How do you get a small helical protein to hold a surface that mixes charged side chains, aromatic rings and exposed backbone? Each asks for a different partner, and every polar group covered must be compensated for the water it gives up. That was the problem posed by the antitoxin SocA-like Panacea domain-containing protein from the Patescibacteria group.

Here was the target: MVEMAHPQIDERIYKNAVLYFIKYCNNQYLHATKLNKLLYYLDFIYYRDNKKSVTGDVYIHQGYGPVPAHIDEVLAELKNEGVIDASIDSYRDGECINFVLTNINKLDESVFLNDQKDLLKNICDEFGNWPTEKIVAQTHLEAPWFYSKPYEVVDYAYARDIDFFKE

And here was the starting minibinder, 74 residues long: MDKREKELIRKIKELIEKNKGDPAYVLVLKFLLLLANGEDVEPILREIRDKSSDEEFRRFAAEALDEMPEFYRR

Modelled complex:
Amino acid sequence: MVEMAHPQIDERIYKNAVLYFIKYCNNQYLHATKLNKLLYYLDFIYYRDNKKSVTGDVYIHQGYGPVPAHIDEVLAELKNEGVIDASIDSYRDGECINFVLTNINKLDESVFLNDQKDLLKNICDEFGNWPTEKIVAQTHLEAPWFYSKPYEVVDYAYARDIDFFKE
Amino acid sequence: MDKREKELIRKIKELIEKNKGDPAYVLVLKFLLLLANGEDVEPILREIRDKSSDEEFRRFAAEALDEMPEFYRR
């Protein structure tokens, strides 16, 4: 039986991608589910164009769209470092978790290649004002989620069918 | 409102019309339309979970129902 190779996570880039999205996509206040989808677009669009992801994470098919498998560990480390905090807020008929920067100076954009920084900016420009429900609905129309099965790995090969930011 | 947000709603409505011959997929598309409009999705997810002829759609709906509290908290 052949075991599939797993992407190798780059912790430094991953942490800074999270900080970038929190800082720029909702003015330092970002819904947790929306963060997951912004990371999905970063990794899959970069993979579409470069045959490698930015964070190195693996994505899992979940009911509300792809979720990075290691995001909770990254968030826990950032919280323990005093860089972010989580707040519980009202949202529709329930409560949601939002992330805020507690130290704006910890984002180090120099970790990103120029094309990675361009993509981060494009993602925030496109999705920064989208309600979470709309970005989630959009992911369900895309091949990576649509052609994966519940709770299984979302295949990066399907990134070729994502239409955002193509020439 | 962002032009591309309006385009998502229009795209979902077009897909519903184009897929009238696939009732299982139409029900999923209706779920997406409700979700995109910020409406209550629990009843339609229960219908998909319990009644869809498509096993993967039934499993997806069960997955989404199980995750619903976390979706609103996370």

Every structure was predicted and every binding outcome inferred from it, with nothing measured. Each variant was compared with the best design so far, which I'll call the reference.

## Trial 1: p.Arg73Ser

It seemed that p.Arg73Ser, placed in the starting design, was inconsequential for predicted binding. Binder Arg73 had paired its backbone with target Glu95 and Ile97. Serine kept both hydrogen bonds and added one to Cys96, though its neighbours lost some of theirs. This position probably worked mainly through its backbone. Arginine stayed.

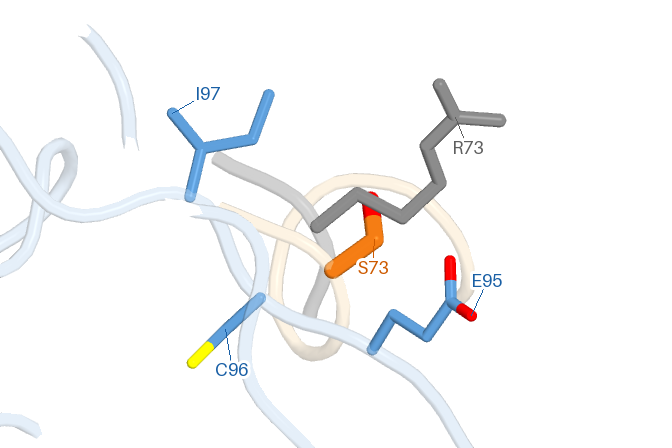
The p.Arg73Ser site, with the old side chain gray, the new one orange, and target Glu95, Cys96 and Ile97 blue. Only one of the repeated predictions is pictured each time, with dashes for its possible hydrogen bonds; some don't hold up in repeat predictions, and the text doesn't count them.

## Trial 2: p.Gly38Tyr

With p.Gly38Tyr, predicted binding came out far weaker than for the reference. This loop glycine had hydrogen-bonded through its backbone to target Arg92, and the variant could not be placed reliably. The loop may have needed glycine's small size or conformational freedom, and glycine remained.

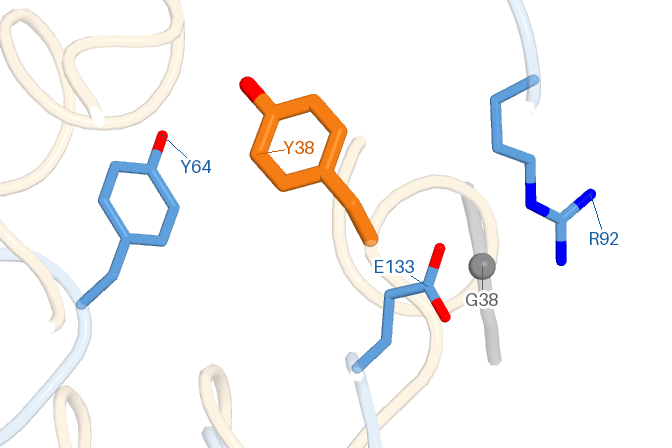
The p.Gly38Tyr variant laid onto the reference pose, near target Tyr64, Arg92 and Glu133.

## Trial 3: p.Glu63Lys

The p.Glu63Lys variant lost much of its predicted affinity and was dropped. In the binder's fourth helix, Glu63 had lain against target Gln62, Gly63, Pro150 and Tyr151, hydrogen-bonding to the glycine's backbone. Lysine gave no dependable complex, perhaps because a long cation unable to accept hydrogen bonds suited this niche poorly.

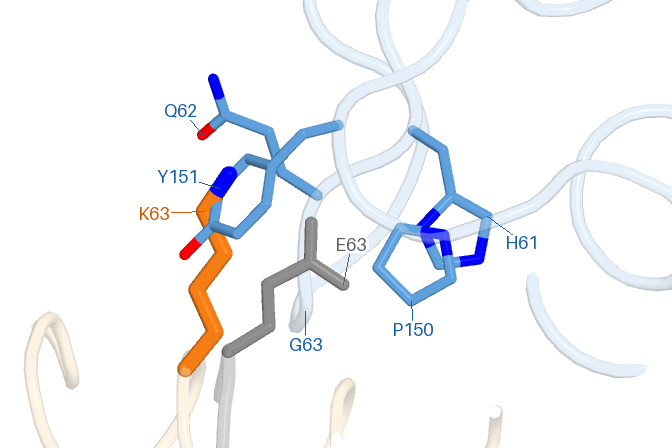
The p.Glu63Lys variant overlaid on the reference, with target Gln62, Gly63, Pro150 and Tyr151.

## Trial 4: p.Asp2Ser

When introduced into this binder, p.Asp2Ser greatly improved predicted binding. Asp2, in the binder's opening loop, had held a negative charge near target Glu126. Serine hydrogen-bonded to that glutamate, while binder Arg4 gave up packing against it and gained a salt bridge to target Asp163. Replacing repulsion with a hydrogen bond plausibly explained the gain. This became the reference.

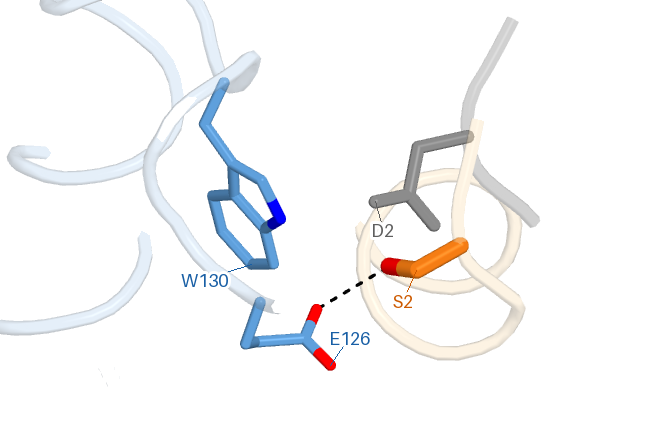
The p.Asp2Ser site beside target Glu126 and Trp130.

## Trial 5: p.Ala36Lys

In the model, p.Ala36Lys seemed strongly unfavorable to binding. Ala36, in the binder's second helix, had only grazed target Glu133, Lys134 and Ala137. With lysine, the binder's placement became uncertain; crowding was a possible cause, perhaps compounded by repulsion from Lys134. Alanine was kept.

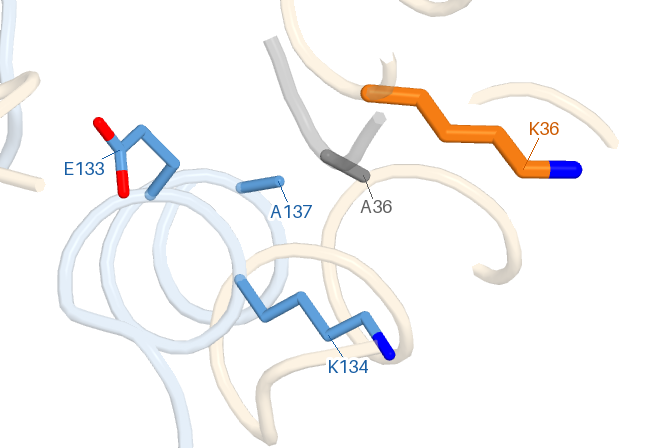
The p.Ala36Lys variant on the reference pose, facing target Glu133, Lys134 and Ala137.

## Trial 6: p.Glu63Gln

With p.Glu63Gln, computed binding came out stronger. Glutamine kept glutamate's packing partners but hydrogen-bonded to the backbone of target His61 instead of Gly63, while binder Lys11 lost touch with target Leu141. Recall the lysine here: the site apparently preferred glutamate's shape, ideally as a neutral amide that could both donate and accept. The mutation joined Ser2 in the reference.

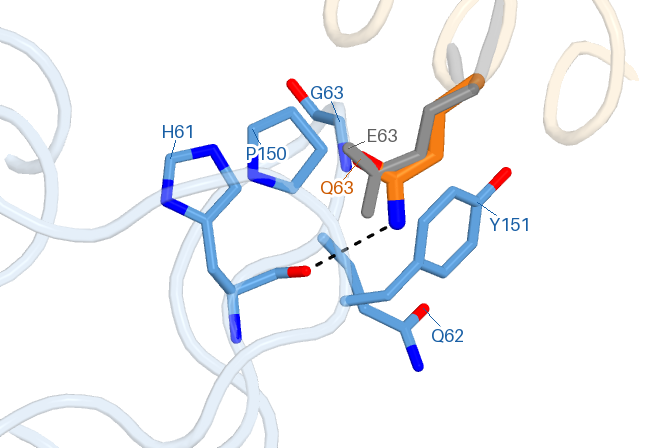
The p.Glu63Gln site among target His61, Gln62, Gly63, Pro150 and Tyr151.

## Trial 7: p.Ala36Tyr

The p.Ala36Tyr variant suffered a large loss of predicted affinity and was set aside. Where alanine had hardly reached the target, tyrosine contacted Ala137 and Leu141 and hydrogen-bonded to the former's backbone, but the binder sat differently. Together with lysine, this suggested that the original arrangement left little room here.

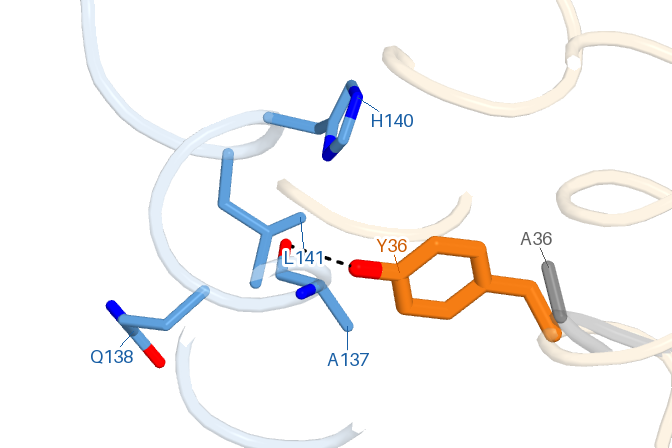
The p.Ala36Tyr site, with the old binder laid onto the new pose near target Ala137 and Leu141.

## Trial 8: p.Phe31Ile

Introducing p.Phe31Ile severely impaired modelled binding. Binder Phe31, in the second helix, had merely brushed target Tyr64 and His140, yet isoleucine left no trustworthy complex. Such light contacts did not explain the loss, though the ring may have supported the binder's own fold. Phenylalanine stayed.

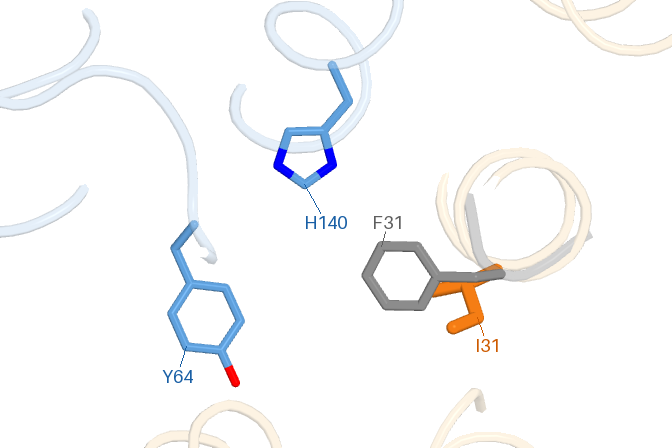
The p.Phe31Ile site near target Tyr64 and His140.

## Trial 9: p.Phe60Lys

Placed in the reference, p.Phe60Lys appeared favorable to predicted binding. In the fourth helix, phenylalanine had rested against target Gly63, His140 and Trp145. Lysine lay along His61, Trp145 and Pro150 and hydrogen-bonded to the backbones of Phe146 and Ser148; binder Phe57 also gained contact with Phe146. Lysine's hydrocarbon stem presumably supplied packing while its amine satisfied carbonyls. It was carried forward.

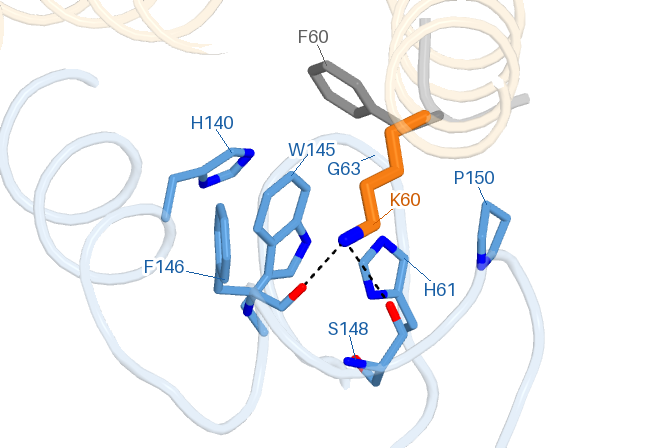
The p.Phe60Lys site with target His61, Trp145, Phe146, Ser148 and Pro150.

## Trial 10: p.Leu35Arg

With p.Leu35Arg, binding was computed to be far weaker. Leu35, in the binder's second helix, had nestled against a target helix at Glu133, Val136 and Ala137. Arginine yielded no reliable arrangement, likely because this largely nonpolar patch could not accommodate a bulky charge. Leucine was retained.

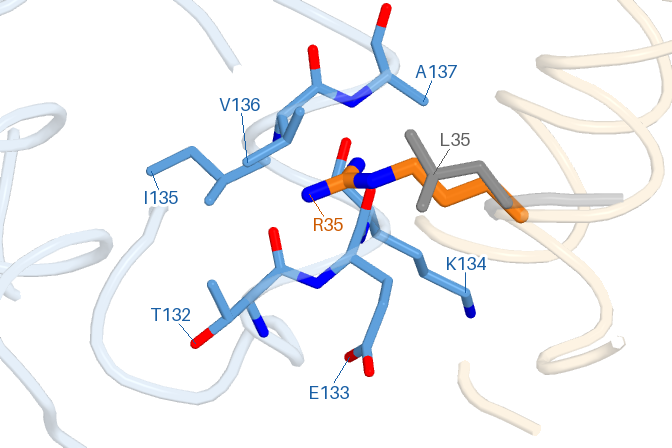
The p.Leu35Arg variant superimposed on the reference, against target Glu133, Val136 and Ala137.

## Trial 11: p.Glu56Asp

The p.Glu56Asp variant roughly kept its predicted affinity. Glutamate, in the binder's fourth helix, had leaned on target Lys149, and the shorter aspartate formed a salt bridge with it. Losses elsewhere, including a hydrogen bond from binder Gln63 to target Gly63, may have offset that. The reference stood.

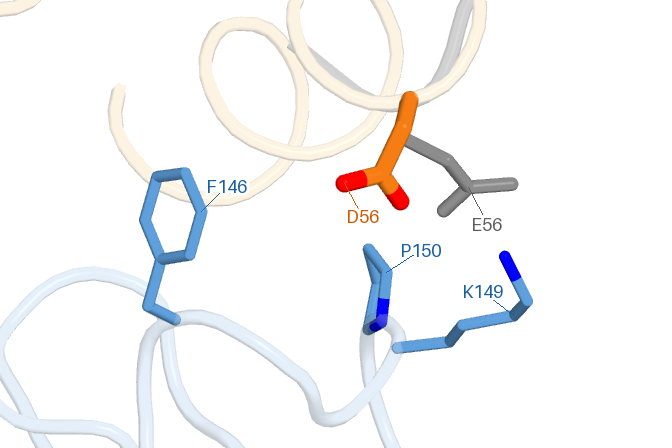
The p.Glu56Asp site beside target Phe146, Lys149 and Pro150.

## Trial 12: p.Arg74Ser

Introduced at the binder's last residue, p.Arg74Ser had no clear effect on predicted binding. Serine gave up arginine's salt bridge to target Asp72, gained a hydrogen bond to Thr33, and preserved the backbone's bonds to His31 and Ala32. Again the main chain seemed to matter most. The mutation was not adopted.

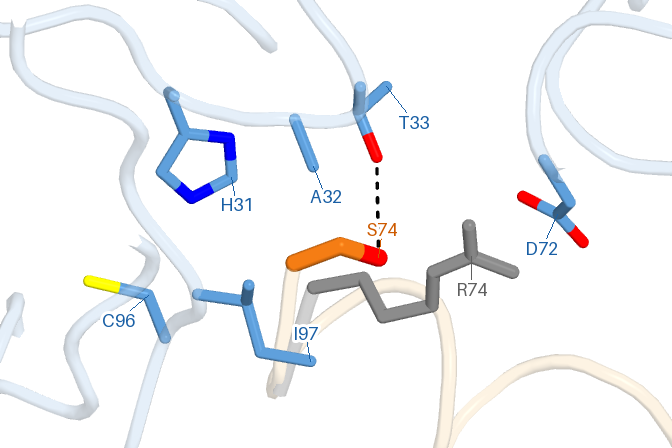
The p.Arg74Ser site with target His31, Ala32, Thr33 and Asp72.

## Trial 13: p.Tyr25Phe

It seemed that p.Tyr25Phe made little difference to modelled binding. Either ring, projecting from the binder's second helix, met target Phe146, suggesting that the hydroxyl contributed little. The reference kept tyrosine.

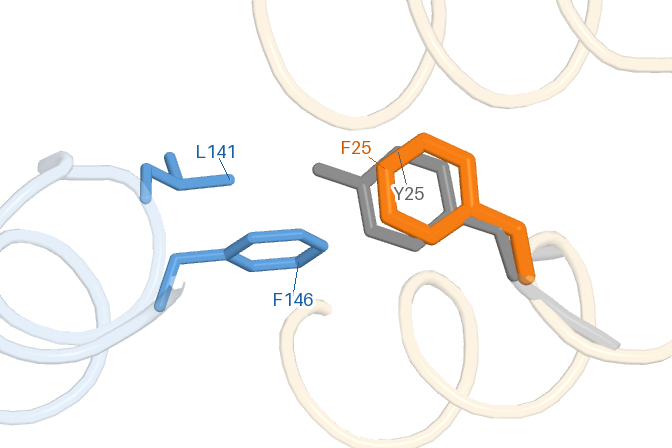
The p.Tyr25Phe site near target Leu141 and Phe146.

## Trial 14: p.Glu67Leu

With p.Glu67Leu, predicted binding came out much weaker. Glu67, in the binder's fourth helix, had contacted target Gln62 and Tyr64 and hydrogen-bonded to the Gly63 backbone. Leucine's side chain could offer no such bond, which may be why no convincing complex emerged. Glutamate remained.

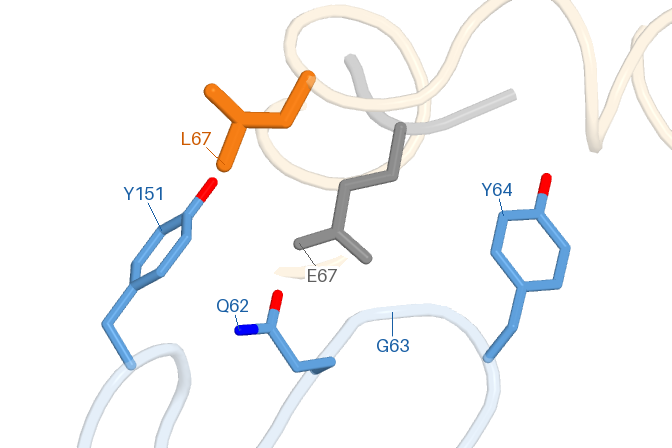
The p.Glu67Leu variant laid onto the reference pose, by target Gln62, Gly63 and Tyr64.

## Trial 15: p.Phe31Tyr

The p.Phe31Tyr variant held about the same computed affinity, leaving the reference unchanged. Tyrosine skimmed target His140, as phenylalanine had, and also Tyr64. Elsewhere, binder Arg73 gained a salt bridge to target Glu95 while some other contacts lapsed. Set beside isoleucine, this pointed to a need for an aromatic ring.

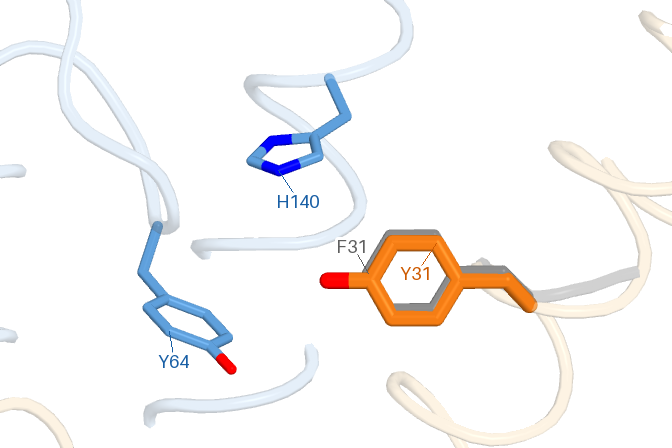
The p.Phe31Tyr site beside target Tyr64 and His140.

## What the predictions favored

The best design combined p.Asp2Ser, p.Phe60Lys and p.Glu63Gln, and was predicted to bind far better than the start.

Its sequence was: MSKREKELIRKIKELIEKNKGDPAYVLVLKFLLLLANGEDVEPILREIRDKSSDEEFRRKAAQALDEMPEFYRR

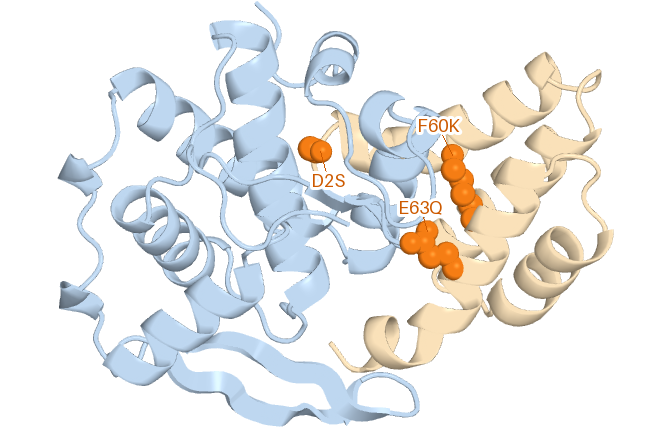
The final complex, with the target pale blue, the binder pale orange, and side chains that differ from the start as orange spheres.

So what did this target want? Along the binder's fourth helix, the predictions favored polar side chains reaching target backbone: lysine at 60, glutamine at 63 and glutamate at 67. At binder position 2, they favored a neutral hydrogen-bonding partner for target Glu126. The second helix did best with an aromatic ring at 31, nonpolar leucine at 35 and small alanine at 36, followed by glycine at 38. The tail held on largely through its backbone and tolerated serine at 73 or 74, while 25 and 56 accepted conservative swaps.

The predictions argued against an acid at binder position 2, isoleucine at 31, arginine at 35, bulk at 36 or 38, lysine at 63 and leucine at 67. Lysine was favored at 60 and disfavored just one helical turn away, so each side chain had to be matched to the particular target groups within its reach.